# Reading a nanobody interface on the sulfurtransferase TusA

The nanobody studied here covers a mostly helical surface of TusA, a sulfurtransferase from Pseudomonadota. A cysteine and a proline in a loop lead into a helix bearing both hydrophobic and basic side chains. Alongside runs a second helical stretch, where an alanine and a phenylalanine sit among charged and polar residues.

Target sequence: MNIDKELDARGLSCPLPILRTKKILSDMTSGQLLKVVATDSGAPKDMQAFANQTGHELVNHSEANGEYTFVFKKK

Starting nanobody: EVQLVESGGGLVQPGRSLTLSCAASGSTFGVLADGWYRQAPGKQRELVAAIIDDFAYYADSVKGRFTISRDNAKNSIYLQMNSLRPEDTALYYCARWYDDYSGLPYWGQGTQVTVSS

Here is the predicted structure of the unmutated complex.
Amino acid sequence: MNIDKELDARGLSCPLPILRTKKILSDMTSGQLLKVVATDSGAPKDMQAFANQTGHELVNHSEANGEYTFVFKKK
Amino acid sequence: EVQLVESGGGLVQPGRSLTLSCAASGSTFGVLADGWYRQAPGKQRELVAAIIDDFAYYADSVKGRFTISRDNAKNSIYLQMNSLRPEDTALYYCARWYDDYSGLPYWGQGTQVTVSS
Repeated sequence: MNIDKELDARGLSCPLPILRTKKILSDMTSGQLLKVVATDSGAPKDMQAFANQTGHELVNHSEANGEYTFVFKKK
Repeated sequence: EVQLVESGGGLVQPGRSLTLSCAASGSTFGVLADGWYRQAPGKQRELVAAIIDDFAYYADSVKGRFTISRDNAKNSIYLQMNSLRPEDTALYYCARWYDDYSGLPYWGQGTQVTVSS
């Protein structure tokens, strides 16, 4: 999987992970991949809701050691 | 010059409703998000609700009772607070985040909400 952009959102509380994700995706072109790492326990739910509302695809997400990793595909 | 001015606070009985308003001044260019925070005496300031385009976030303690909305034409942000409880008593602040990568919002001065019989 070839990641085009990365965002480190560890230590950020809602709404900052979503706000930063939206900002970076706005600068990307359709089909590009953004990797986001977050630690806020609400992030999995928030990121799925964000993808559903915006149309960006949440390709996958994973969790390890209190960190959540999300991969978005720009619509 | 960005200014946020909250209004609509007051003393209300439990179970009643209030609508908070935040009149923003300055440019709407580059606005990424708007939100409401609250701080009760002896407590940390906590995010109550935020709106990012069409996506709305709510703290678990207010889900189903509070609704955030935004009127871009009036450059105003609202918080509809229903079924108020004594634990909602706090100073409520409006916050606005701009596209500057700082992560810091502009703050209003706050409006007091007191829920008591």

Residues are numbered sequentially along each chain, without an antibody numbering scheme. Every structure here is computed, and every binding outcome is inferred from those models rather than measured.

At the start, the binder's CDR2 loop spans both helical stretches, CDR1 meets target L19, and CDR3 extends from target P15 to K23. Each variant is built on the best design so far, called the template, and is compared with it.

## 1. L32I and Y101D

Combining L32I in CDR1 with Y101D in CDR3 leaves predicted affinity about the same. Isoleucine rests against target L19, as leucine does. The aspartate gives up the tyrosine's packing against target K23 and only grazes R20, while binder W97 and D99 lose their packing on target L16 and K23, respectively. An added acid near this basic patch brings no evident gain in this pairing, and the starting design remains the template.

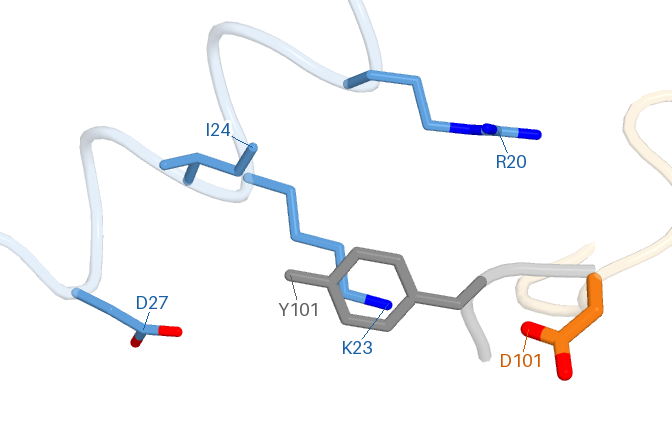
Y101D near target R20, K23, I24 and D27, with the old side chain in gray, the new one in orange and target residues in blue. Throughout, dashed lines are the polar contacts of just the one model drawn; the discussion ignores those that don't recur across predictions.

## 2. W97Q

The CDR3 substitution W97Q lowers predicted affinity. In the template, the tryptophan lies across target P15, L16 and L19, whereas the glutamine variant cannot be placed reliably on TusA. A smaller, polar amide is probably a poor replacement for a broad ring on this hydrophobic patch. The template keeps W97.

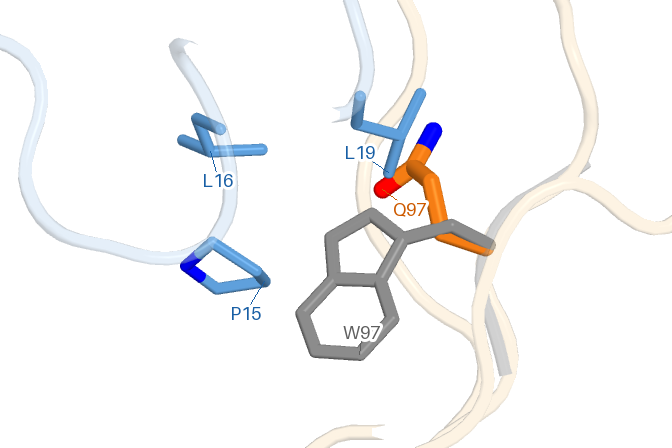
W97Q laid onto the template's pose, beside target P15, L16 and L19.

## 3. D53R and Y101V

With D53R in CDR2 and Y101V in CDR3, the predicted effect is neutral. The charge reversal removes a salt bridge to target K22, but neighbouring binder D54 forms one instead. V101 makes a backbone hydrogen bond to target R20, and binder Y57 gains a hydrogen bond to target D46, while some packing on target L19 and A49 disappears. Gains and losses may cancel, and neither substitution is kept.

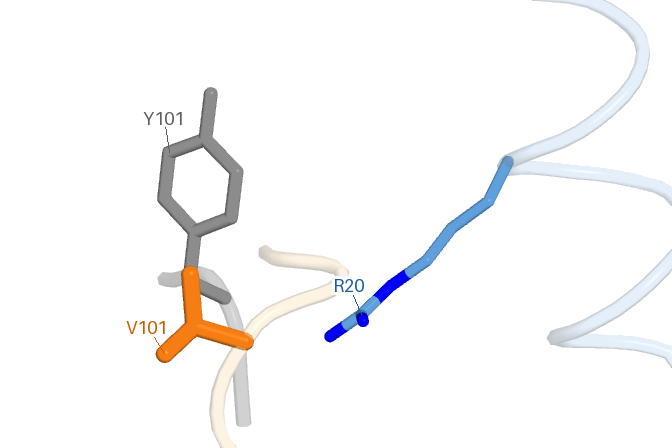
Y101V beside target R20, with the old binder laid onto the new pose.

## 4. F55Y and A56T

The adjacent CDR2 substitutions F55Y and A56T give a better predicted binder. Tyrosine preserves the aromatic packing against target I18, A49, F50 and Q53. At binder position 56, a faint contact with target Q53 becomes a backbone hydrogen bond. That bond may help secure the loop, although the two substitutions cannot be credited separately. Despite some lost packing on target P15 and L16, this variant becomes the template.

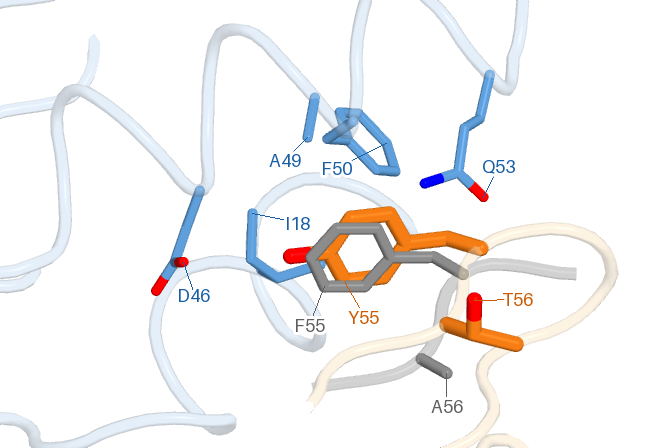
F55Y and A56T with target I18, D46, A49, F50 and Q53.

## 5. I52D and Y57L

Predicted affinity is lower when CDR2 takes I52D and Y57L. The isoleucine packs against target I18, L19 and K22, while aspartate retains only K22, forming a salt bridge as binder D53 loses its own. Leucine reaches target C14 but lacks the tyrosine's contact with D46. Placing a charge beside hydrophobic residues is a plausible cost, as is shortening the reach of position 57. Both substitutions are dropped.

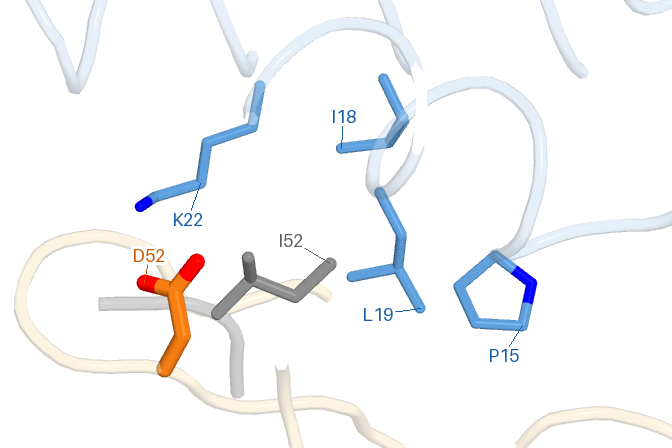
I52D with target P15, I18, L19 and K22.

## 6. D53Y, Y57A and Y101H

Together, D53Y, Y57A and Y101H have a negative predicted effect. Binder Y53 lies against target K22 and F50 but cannot form a salt bridge. A57 hardly reaches target C14 and D46, and H101 finds no consistent partner. Binder I52 also shifts from target L19 and K22 toward P15. With so much rearranged, no single cause can be assigned, and the template stands.

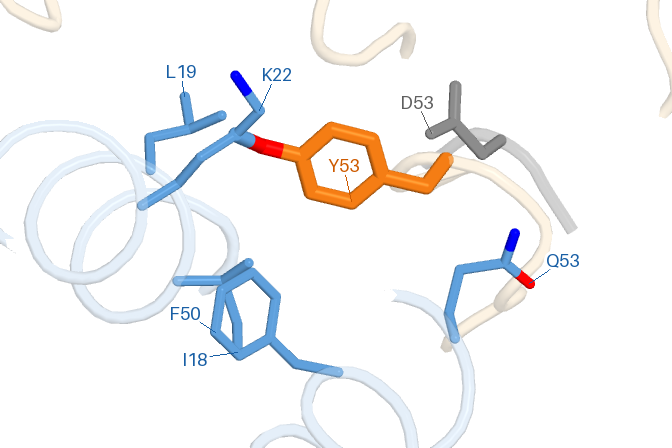
D53Y near target I18, L19, K22, F50 and Q53, with the old binder laid onto the new pose.

## 7. I52D, Y57L and Y101P

The variant carrying I52D, Y57L and Y101P is a poorer predicted binder. As in variant 5, D52 exchanges packing on target I18 and L19 for a salt bridge with K22. L57 only brushes target C14 and P15, and P101 makes marginal contact with target R20. The CDR3 proline does not rescue the CDR2 pair, and its own effect cannot be read here. Nothing is carried forward.

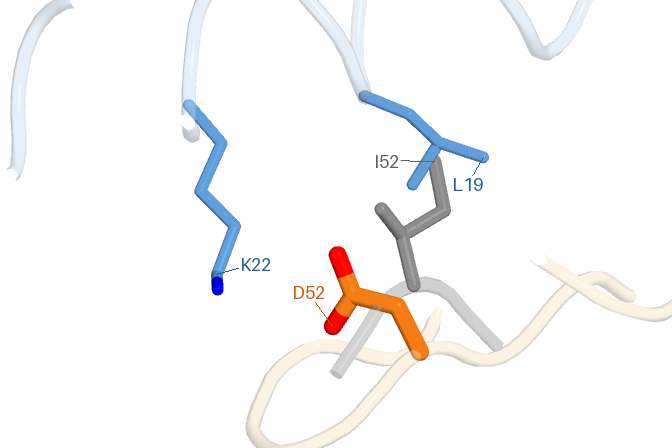
I52D beside target L19 and K22, with the old binder laid onto the new pose.

## 8. I52E and Y55L

Pairing I52E with Y55L lowers predicted affinity. The template's I52 and Y55 share target I18 and between them cover parts of both helices. The variant has no dependable pose, so its contacts are unknown. Adding a charge and removing an aromatic ring probably disrupts this hydrophobic cluster. The template is unchanged.

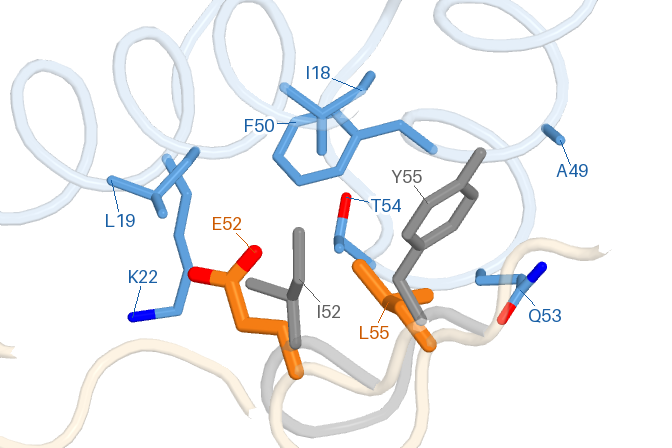
Y55L and I52E laid onto the template's pose, near target I18, L19, K22, A49, F50 and Q53.

## 9. Y55I and D99E

For Y55I in CDR2 with D99E in CDR3, the predicted effect is negative. Isoleucine keeps contact with target Q53 but loses I18, A49 and F50, suggesting that hydrophobicity alone does not replace the ring's shape. Glutamate preserves the charge of binder D99, yet the packing and salt bridge with target K23 vanish. Either loss could matter, and both substitutions are set aside.

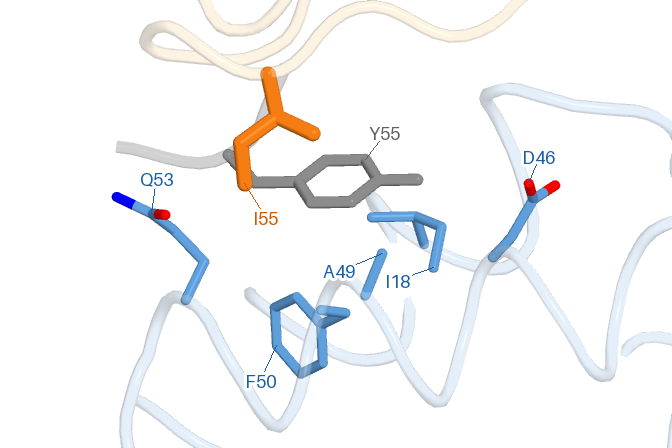
Y55I with target I18, D46, A49, F50 and Q53.

## 10. Y55R and Y57L

Y55R and Y57L make predicted affinity far lower. They remove the CDR2 ring that meets target I18, A49, F50 and Q53, along with the ring that meets C14 and D46. The modelled complex is too uncertain to supply new contacts. Charged, flexible arginine seems ill suited to the largely nonpolar site, though the leucine may share responsibility. The template retains both tyrosines.

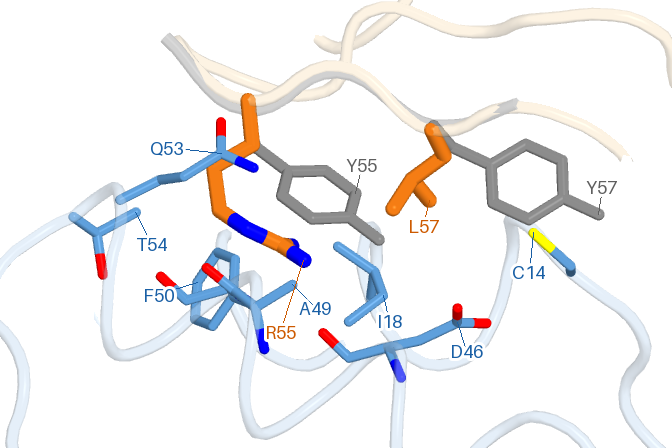
Y55R and Y57L laid onto the template's pose, near target C14, I18, D46, A49, F50 and Q53.

## 11. T56L

On its own, T56L leaves predicted affinity essentially unchanged. Leucine makes the same backbone hydrogen bond to target Q53 as threonine. A contact made through the main chain would explain why such different side chains serve about equally well. T56 stays in the template.

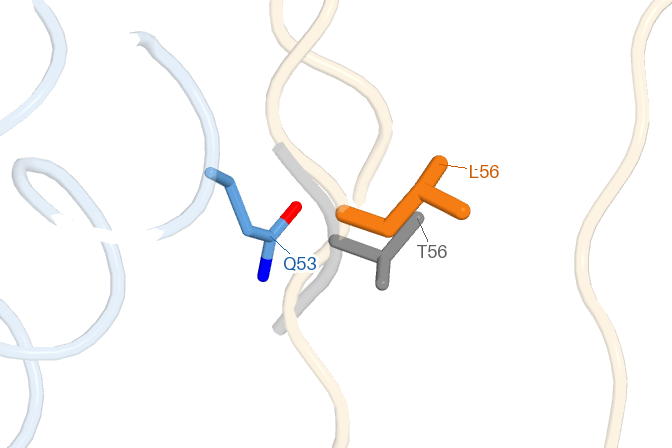
T56L beside target Q53.

## 12. A33M

A33M, in CDR1, yields a poorer predicted binder. Alanine only skims target L19, whereas methionine extends to P15, and binder W97 loses its packing on that proline. The longer side chain appears to compete with the tryptophan, so its new contact may come at the expense of a more useful one. The substitution is not kept.

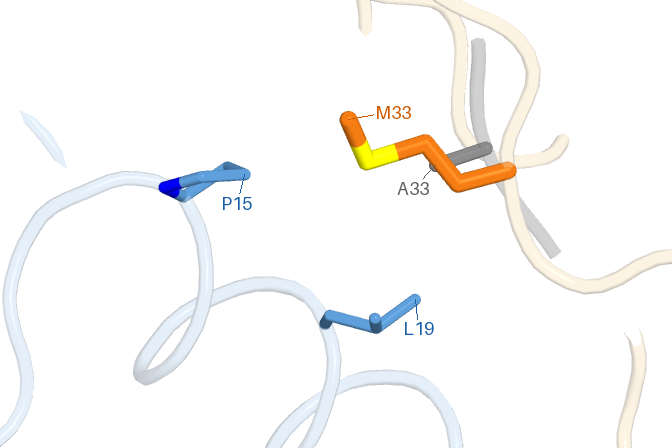
A33M with target P15 and L19.

## 13. D54P and Y55N

The CDR2 pair D54P and Y55N has a strongly negative predicted effect. Binder D54 has little contact to lose, just a light touch on target Q53, but Y55 packs against both helices. No reliable pose emerges for the variant. Small, polar asparagine probably cannot fill the ring's place, and proline may also distort the loop. The template stays as it is.

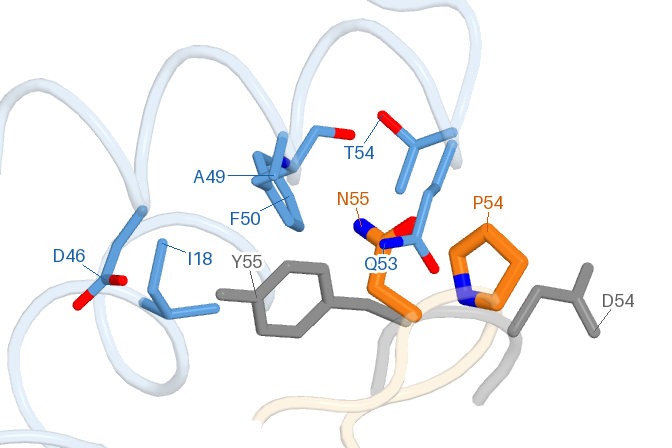
Y55N and D54P laid onto the template's pose, near target I18, A49, F50 and Q53.

## 14. A33G and Y101P

Predicted affinity is higher with A33G and Y101P. Glycine, like alanine, sits at the fringe of target L19. In CDR3, the tyrosine's glancing contact with target K23 gives way to a backbone hydrogen bond between P101 and target R20. Proline may steady the loop in a suitable shape, and glycine should leave room for binder W97, but neither is tested alone. Both enter the template.

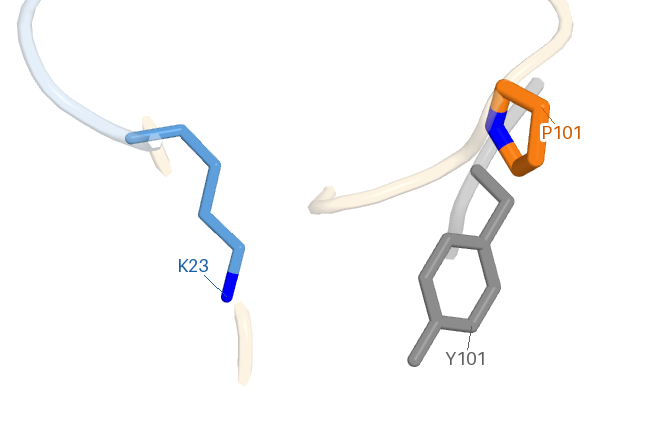
Y101P near target K23.

## 15. L32I, D53E and Y57L

Introducing L32I, D53E and Y57L produces a much poorer predicted binder. Binder position 32 moves from target K23 to L19, while E53 maintains the salt bridge with target K22. L57 loses target D46, and binder Y55 trades packing on target A49 for a hydrogen bond to the D46 backbone.

These modest shifts do not readily explain so large a drop. Every variant containing Y57L ranks below its template, which casts suspicion on the leucine without isolating it. None of these substitutions is adopted here.

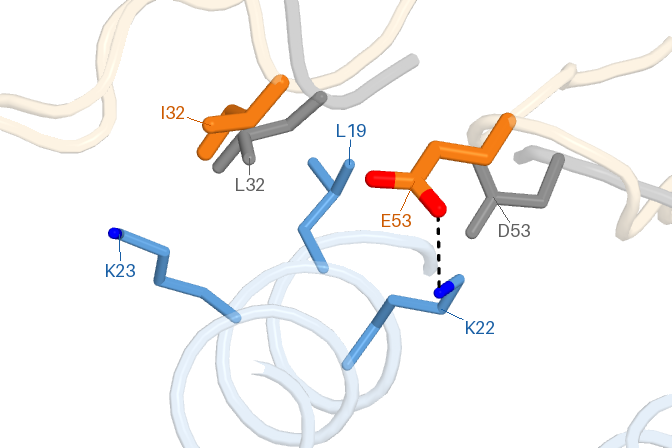
L32I and D53E with target L19, K22 and K23.

## 16. A50V, D53E and Y57K

The CDR2 set A50V, D53E and Y57K has a positive predicted effect. Valine packs against target P15, which alanine scarcely reaches, and E53 again pairs with target K22. Lysine keeps the tyrosine's contacts with target C14 and D46 and adds a salt bridge to D46. Meanwhile, the binder's framework residue L47 loses its packing on target C14 and P15.

Lysine offers a hydrocarbon stem for packing and a positive tip for the acid, a combination that leucine and alanine lack. That is a plausible source of the gain, though the other substitutions may contribute. All three are carried forward.

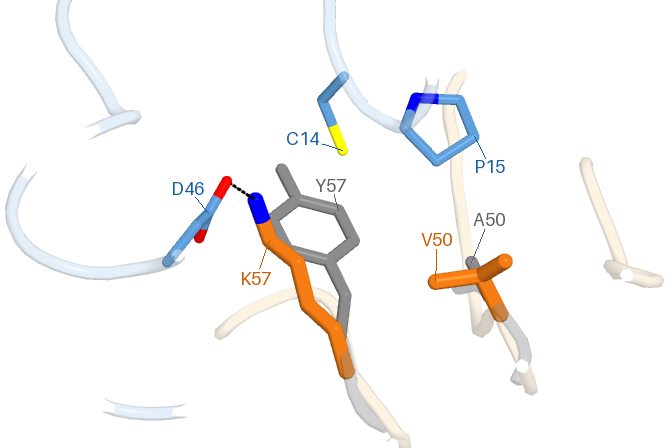
Y57K and A50V with target C14, P15 and D46.

## 17. E53G

E53G alone raises predicted affinity. Glycine gives up the glutamate's packing and salt bridge with target K22, and nothing is gained elsewhere, so the contacts do not explain the result. Glycine may let CDR2 adopt a more comfortable backbone shape, and an exposed salt bridge often contributes little because water competes for both charges. The template now carries G53.

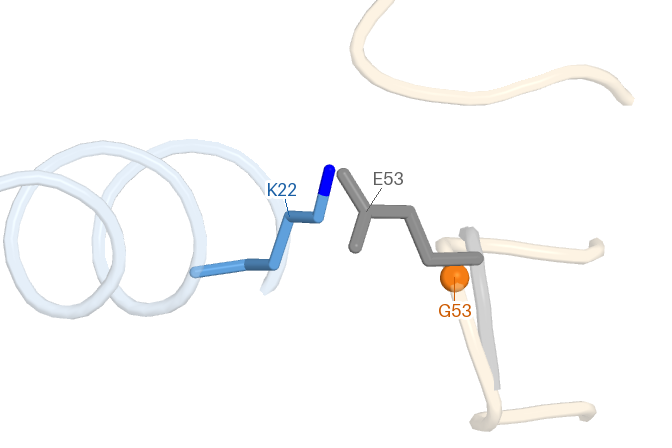
E53G beside target K22.

## 18. L32P

With L32P in CDR1, predicted affinity is lower. Leucine rests against target K23, whereas proline only grazes L19. The changes spread: binder Y55 loses target Q53, W97 shifts from target L19 to L16, and D99 and D100 engage target R20 in place of P101. Proline may reshape CDR1 and unsettle the neighbouring loops. L32 is retained.

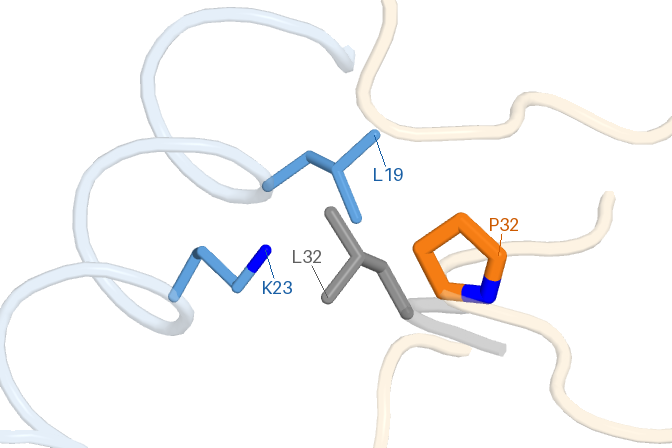
L32P with target L19 and K23.

## The final design

Variant 17 is the best overall and a far better predicted binder than the start, with a confidently modelled interface. It differs from the starting nanobody by A33G, A50V, D53G, F55Y, A56T, Y57K and Y101P.

Final sequence: EVQLVESGGGLVQPGRSLTLSCAASGSTFGVLGDGWYRQAPGKQRELVAVIIGDYTKYADSVKGRFTISRDNAKNSIYLQMNSLRPEDTALYYCARWYDDPSGLPYWGQGTQVTVSS

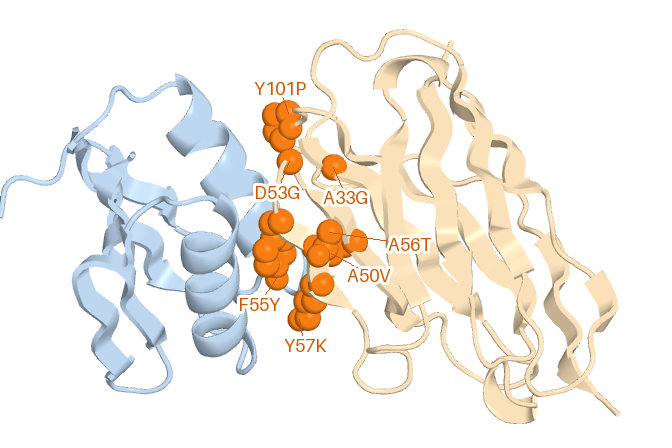
The whole final complex, with TusA in pale blue, the nanobody in pale orange and side chains that differ from the start as orange spheres.

## What TusA wants from a binder

The predictions favor a hydrophobic centre. An aromatic ring at binder position 55 covers target I18, A49 and F50, isoleucine at 52 meets target I18 and L19, and tryptophan at 97 lies over target P15 and L19. Valine at 50 adds packing on that same proline. Of these binder residues, only W97 is tested in isolation.

Around this centre, the favored design pairs binder K57 with target D46 and binder D99 with target K23, against which binder L32 also packs. Positions 56 and 101 supply backbone hydrogen bonds to target Q53 and R20, with threonine or leucine serving at 56 and proline retained at 101. Small residues suit binder position 33, and at 53 glycine is preferred to glutamate despite the lost salt bridge.

The predictions argue directly against glutamine at binder position 97, methionine at 33 and proline at 32. On the weaker evidence of combined substitutions, they also disfavor acids at 52, nonaromatic residues at 55, and leucine or alanine at 57.